Interviewer: The starting design is a nanobody against an HPF/RaiA family ribosome-associated protein from unclassified Oxalobacteraceae.

Target, possibly a single domain: MNLQMVAQDFSLTPSLQDYLQRRLGAAFARVSSRVMRIVVHLRDLNGPRGGCDMACQISVTIPGQPAVVIREVQSDMYKAINAAIKRAAYRARVVTHRRSSPRYAKPDIMPDTSLHSEEPGARD

Nanobody: QVQLVESGGGLVQAGDSLRVSCAGSGFTSDFNAVGWFRQAPGKEREFVASIGVLNYTNYADSVRGRFTISRDNAESMMYLQMNSLKPEDTAVYYCAAIGRGGPYTFREENVDYWGQGTQVTVSS

Computed backbone of the complex, before any changes:
């Protein structure tokens, strides 16, 4: 399993990287052998309107299954991360532990492609 | 008892590639992070690369794009592939690990286990 973190218009600090590793490591511990890749996209959607403007998308690649894609938008990045991790881990457990294939995971919404941007910096 | 043993050091010319390895008795996925430090003569030991939870990787700016860290948990091995070597890469390279009970930030003060080091010398 490989974890990747991508930030767009947002600073990916060492403290936040530590937080993500701790939370994702705990949340995916029981399914880690069945997951190929986790990608976390973080973006500050900040515009002149204000409001909920912190986005976290978690994409979980599971061999032989549809990808799990969870997107959360909250006023606070830690709230967006926490909610996205909880939902992604739950969906991953359902997909990997059922005896029959559930119907393909229906992503709530695939985030628009404007959230997908490569940050310069550390890459796996 | 955890022991880390480095190998693969040697003398090479600038521009060459070299792979150093770290073997660990008990070297498993139970570490929060594993990685490499290096120390040149008369200098402080410095971070080189780390691989953490879910194979999340980090690199020092001086080696980013030239060095690649990886691990093989089945073989209890960690590797550092060093490409485009420069004379300033000359140092003793130390394998290091943070135990599962420790923090996730790969910093010298957080390291629980050290190898003995392997010499890498890059001649101009």
């Amino acid at each position: 399993m490989n974890l990747q973190m991508v930030a767009q218009d947002f600073s990916l600090t060492p403290s936040l990287q530590d937080y993500l590793q701790r939370r994702l490591g705990a949340a995916f511990a029981r399914v880690s052998s069945r997951v190929m890749r986790i990608v976390v996209h973080l973006r500050d959607l900040n515009g002149p309107r204000g409001g909920c403007d912190m986005a976290c998308q978690i994409s979980v690649t599971i061999p032989g299954q549809p990808a799990v894609v969870i997107r959360e938008v909250q006023s606070d990045m830690y709230k967006a991360i926490n909610a996205a991790i909880k939902r992604a881990a739950y969906r991953a457990r359902v997909v990997t532990h059922r005896r029959s294939s559930p119907r393909y995971a229906k992503p709530d919404i695939m985030p628009d492609t404007s959230l997908h941007s490569e940050e310069p910096g550390a890459r796996d | 008892q955890v022991q880390l043993v480095e190998s693969g050091g040697g003398l090479v010319q600038a521009g060459d590639s070299l792979r150093v390895s770290c073997a660990g008795s008990g070297f498993t996925s139970d570490f929060n992070a594993v990685g490499w430090f290096r120390q040149a003569p008369g200098k402080e030991r410095e971070f080189v690369a780390s691989i953490g939870v879910l194979n999340y990787t980090n690199y020092a700016d001086s080696v980013r794009g030239r060095f690649t860290i990886s691990r093989d948990n089945a073989e209890s091995m960690m590797y550092l592939q060093m490409n485009s070597l420069k004379p300033e890469d000359t140092a003793v390279y130390y394998c290091a690990a943070i135990g599962r009970g420790g923090p996730y930030t790969f910093r010298e003060e957080n390291v629980d286990y050290w190898g003995q080091g392997t010499q890498v010398t890059v001649s101009s």

Numbering runs sequentially along each chain. How does the design sit?

Designer: All the structures and outcomes here are computed, and none is measured. In CDR2, the nanobody's Leu54 pairs backbones with the target's Leu3, while Val53, Asn55 and Tyr56 contact the target's N-terminal stretch and a helix. From CDR3, Tyr104 and Thr105 meet that helix around Asp18.

Interviewer: What does the nanobody mutation P103R do?

Designer: Pro103, in CDR3, has no steady contact with the target. The variant scores far below the reference, our best design so far, and has no reliable pose. Proline may be holding the loop in shape in this design.

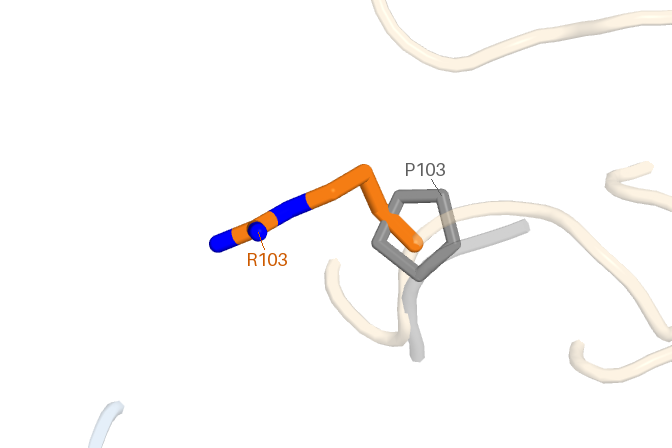
P103R is overlaid on the reference pose, with old side chain gray, new orange, and no target residue (blue in close-ups) near enough to draw. Dashes in these pictures mark polar contacts in a single prediction; the description keeps to bonds found in a majority of the models.

Interviewer: And L54E?

Designer: Besides pairing backbones, Leu54 packs against the target's Met1, Leu3, Leu24 and Gly25. Predicted affinity falls sharply, and no convincing pose emerges. That patch is greasy, so burying a charge there is probably costly.

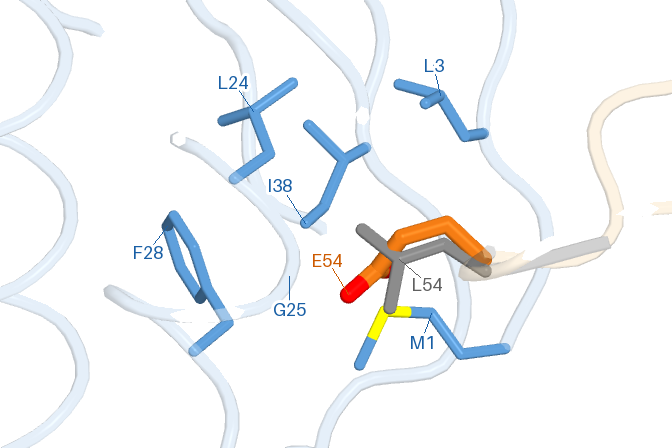
L54E is overlaid on the reference pose beside target Met1, Leu3, Leu24 and Gly25.

Interviewer: What about Y104K?

Designer: Tyr104 lies against the target's Asp18 and Arg22. Lysine is expected to hurt badly, and the binder's placement becomes uncertain. A flexible, charged chain likely cannot replace the ring's broad face.

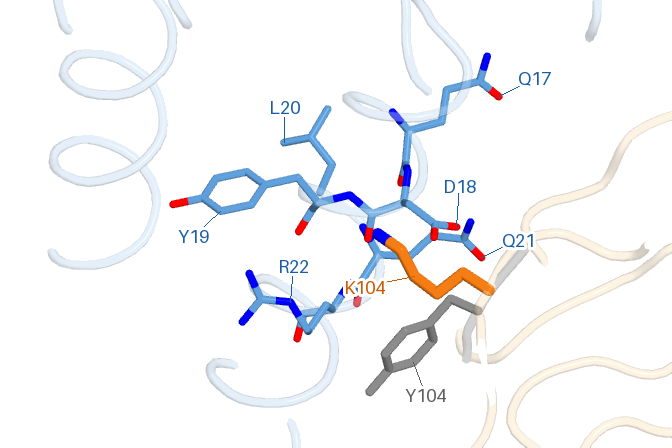
Y104K is overlaid on the reference pose near target Asp18, Gln21 and Arg22.

Interviewer: Y56F removes a hydroxyl. What happens?

Designer: Tyr56 packs against the target's Leu3, Met5, Gln17 and Gln21, and hydrogen-bonds to Gln17. Computed binding goes down. Phenylalanine keeps the packing but loses the bond, suggesting that the hydroxyl contributes.

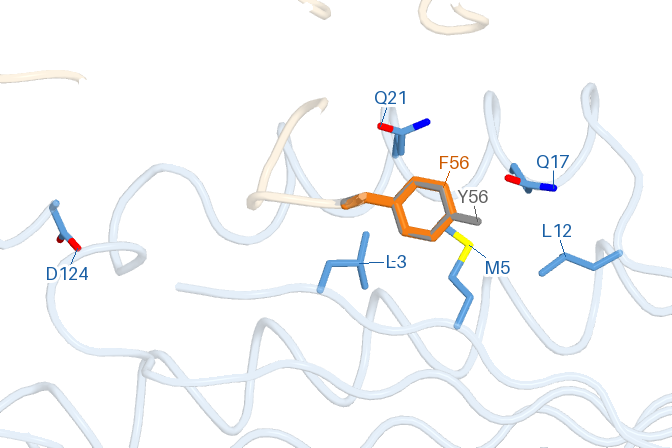
Y56F is shown with target Leu3, Met5, Gln17 and Gln21.

Interviewer: How about Y56V?

Designer: This replaces the same ring, between the target's strand and helix. The variant is expected to be a much weaker binder. Its pose is unresolved; valine is probably too short to span the gap.

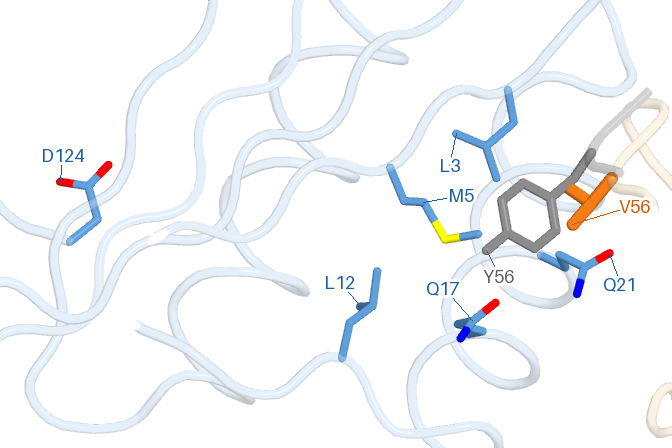
Y56V is shown beside target Leu3, Met5, Gln17 and Gln21.

Interviewer: And Y56L?

Designer: Leucine takes over from the tyrosine touching the target's Leu3, Met5 and glutamines. It scores far below the reference, with no dependable pose. Hydrophobicity alone seems insufficient without a flat ring.

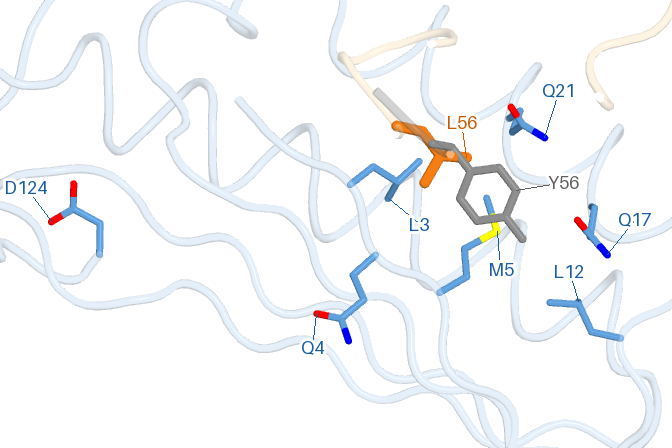
Y56L appears with target Leu3, Met5, Gln17 and Gln21.

Interviewer: Next door, what does N55P do?

Designer: Asn55 hydrogen-bonds to the backbone of the target's Met1 and rests against Asn2. Predicted affinity falls steeply, and the pose is uncertain. Proline cannot make that bond and may distort the backbone beside the nanobody's Leu54.

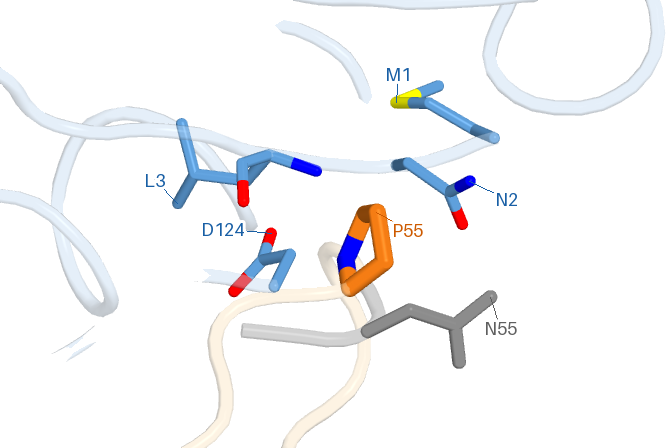
N55P is overlaid on the reference pose near target Met1, Asn2 and Leu3.

Interviewer: Back in CDR3, Y104F?

Designer: The tyrosine being replaced leans on the target's Asp18 and Arg22. The mutation is expected to hurt. Yet phenylalanine keeps that packing, adds the target's Gln21 and makes a backbone hydrogen bond to Asp18, so the contacts don't explain the outcome.

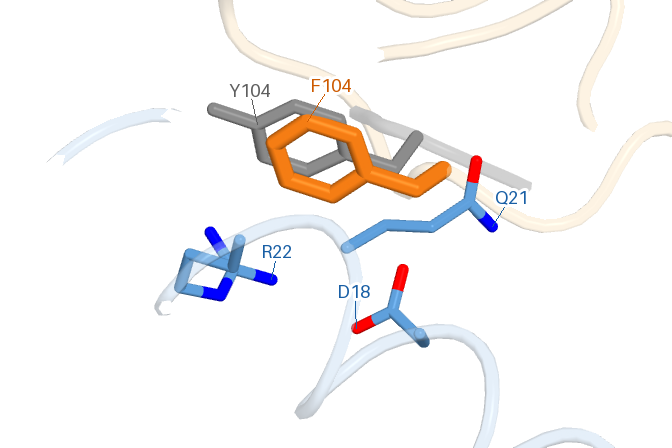
Y104F is shown with target Asp18, Gln21 and Arg22.

Interviewer: What of Y56W?

Designer: A larger ring replaces the tyrosine that bonds to the target's Gln17. Computed binding goes far down, leaving no trustworthy pose. The site may be too tight for tryptophan.

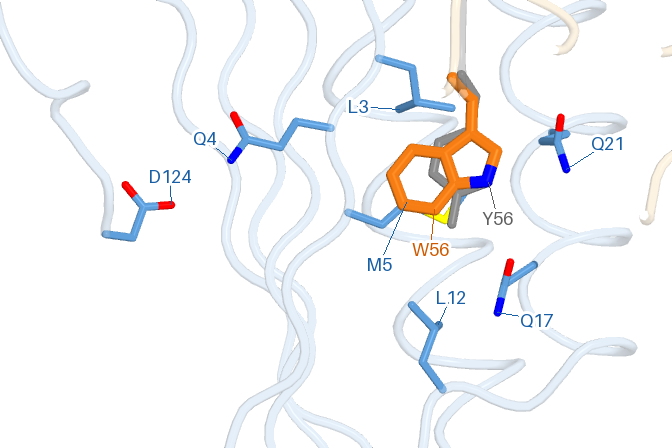
Y56W is shown among target Leu3, Met5, Gln17 and Gln21.

Interviewer: And Y56D?

Designer: Aspartate replaces the ring covering the target's Leu3 and Met5. Predicted affinity falls a long way, and the binder finds no clear placement. A short, charged side chain presumably suits those hydrophobic neighbors poorly.

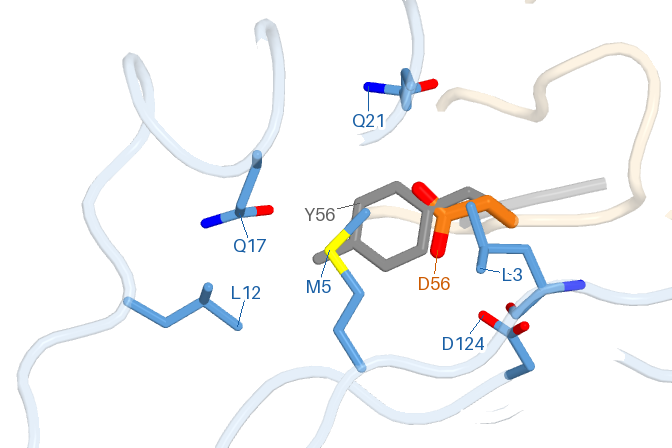
Y56D is overlaid on the reference pose near target Leu3, Met5 and Gln17.

Interviewer: How does T57I fare?

Designer: Thr57, in CDR2, makes no lasting target contact. The variant scores above the reference and takes its place. Isoleucine only grazes the target's Leu3, and the nanobody's Asn55 loses its bond to the target's Met1 backbone. Those contacts hardly explain the gain, though the loop may settle differently.

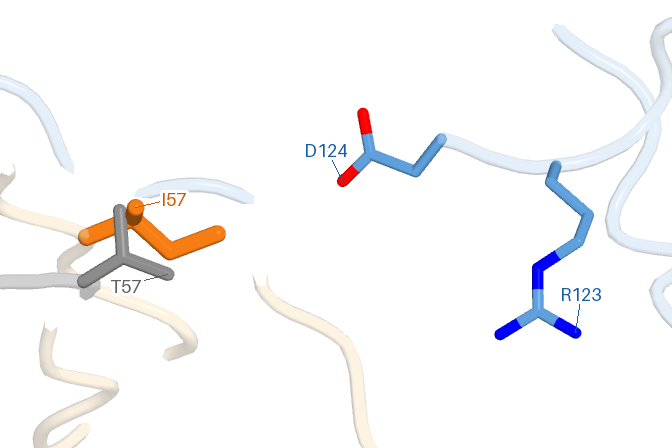
T57I is shown with target Arg123 and Asp124.

Interviewer: What does P103R do with Ile57 in place?

Designer: In this reference, Pro103 just brushes the target's Asp18. Predicted affinity rises, and the mutation is carried forward. Arginine forms a salt bridge with Asp18, and the nanobody's Thr105 gains a hydrogen bond to that residue's backbone. The same mutation scores far below the starting design when Thr57 is present, so Ile57 may favor a pose that brings the charges together.

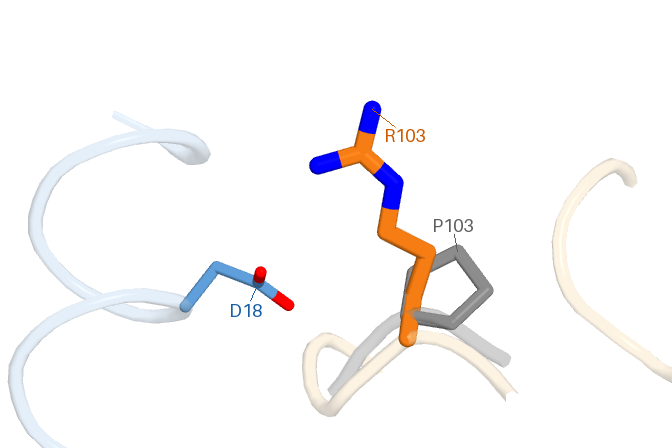
P103R is shown with target Asp18.

Interviewer: And N58R on that background?

Designer: Asn58, in CDR2, has no consistent target partner. Computed binding is essentially unchanged, so the reference stays. Arginine skims the target's Gln17, apparently too lightly to matter.

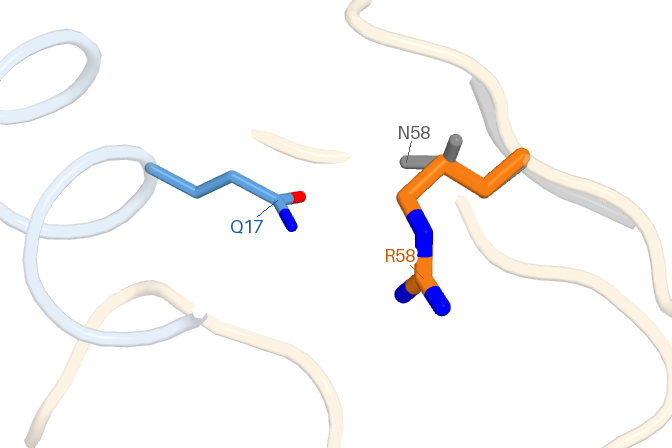
N58R is shown with target Gln17.

Interviewer: What about R103Q?

Designer: Arg103 holds the salt bridge to the target's Asp18. This variant is expected to be a far weaker binder. Glutamine makes no steady contact, and the nanobody also loses Tyr104's backbone bond to Asp18 and Thr105's bond to the Asp18 backbone. The charge pair seems to steady this stretch of CDR3.

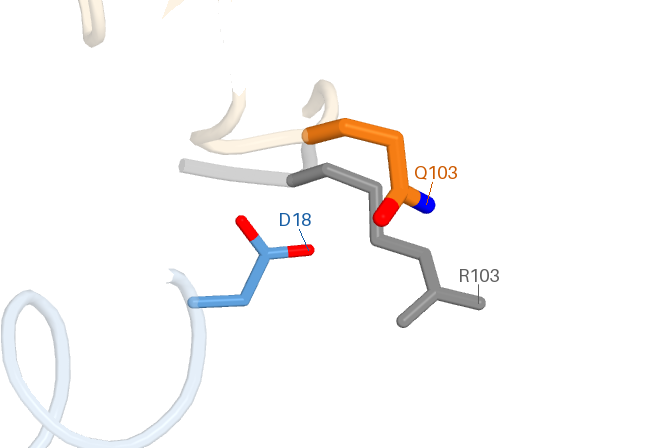
R103Q is shown with target Asp18.

Interviewer: And Y104D?

Designer: In the current reference, Tyr104 packs against the target's Asp18, Gln21 and Arg22, and its backbone bonds to Asp18. The variant scores far below it, without a credible pose. Losing the ring and placing an acid beside Asp18 probably both count against it.

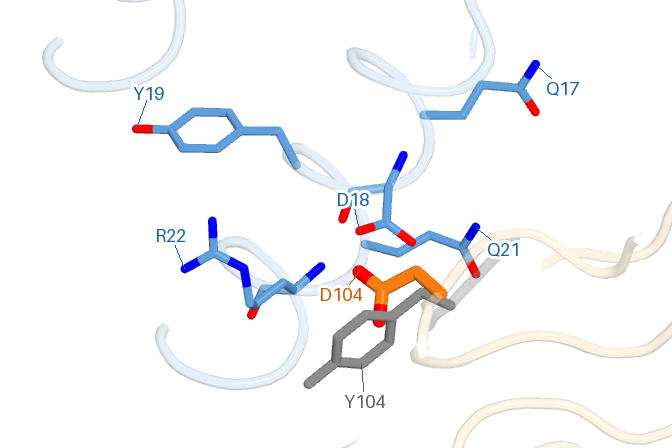
Y104D is overlaid on the reference pose near target Asp18, Gln21 and Arg22.

Interviewer: What does F106L do?

Designer: Phe106, in CDR3, makes no steady contact with the target. Computed binding goes up, and the variant becomes the reference. Leucine makes none either, but the nanobody's Tyr56 regains packing against the target's Gln17, and Asn58 gains a hydrogen bond to it. The effect looks indirect, perhaps through how the loops sit together.

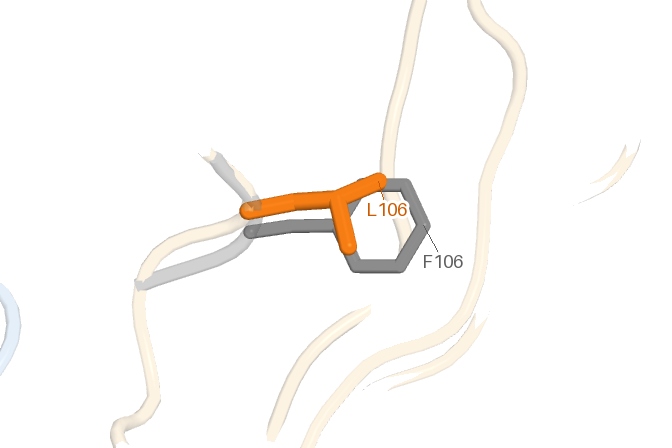
F106L is shown with no target residue close enough to draw.

Interviewer: Which design is best overall?

Designer: The one carrying T57I, P103R and F106L. It scores far above the start, and its interface is predicted with confidence.

Its sequence: QVQLVESGGGLVQAGDSLRVSCAGSGFTSDFNAVGWFRQAPGKEREFVASIGVLNYINYADSVRGRFTISRDNAESMMYLQMNSLKPEDTAVYYCAAIGRGGRYTLREENVDYWGQGTQVTVSS

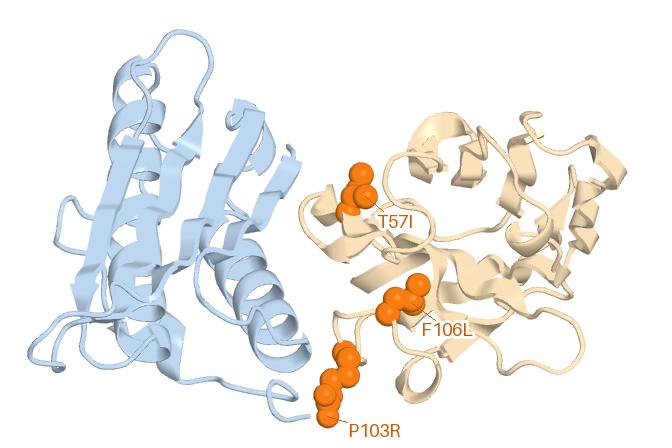
The final complex shows the target in pale blue, the nanobody in pale orange and the changed side chains as orange spheres.

Interviewer: So what does this target want from a binder?

Designer: The predictions favor a grip on both its N-terminal strand and the helix from Pro14 to Gly25. In the binder's CDR2, they favor hydrophobic Leu54 against the target's Met1, Leu3 and Leu24, with its backbone paired to Leu3. At binder position 56, tyrosine beats every replacement tried, offering a ring for packing and a hydroxyl for the target's Gln17. Around these, Val53 meets the target's Gln21, and Asn55 and Asn58 hydrogen-bond to the target's Asn2 and Gln17, respectively.

In CDR3, the predictions favor surrounding the target's Asp18 with Arg103's positive charge, Tyr104's ring and Thr105's hydrogen bonds, while Arg107 rests on the target's Pro14. Arg103 is expected to help only in the design that already has Ile57. That isoleucine and Leu106 are both favored despite little or no direct contact.

The changes to avoid, by these predictions, are an acid at binder position 54, proline at 55, smaller or bulkier side chains at 56, glutamine in place of Arg103, and either charge or even phenylalanine at 104.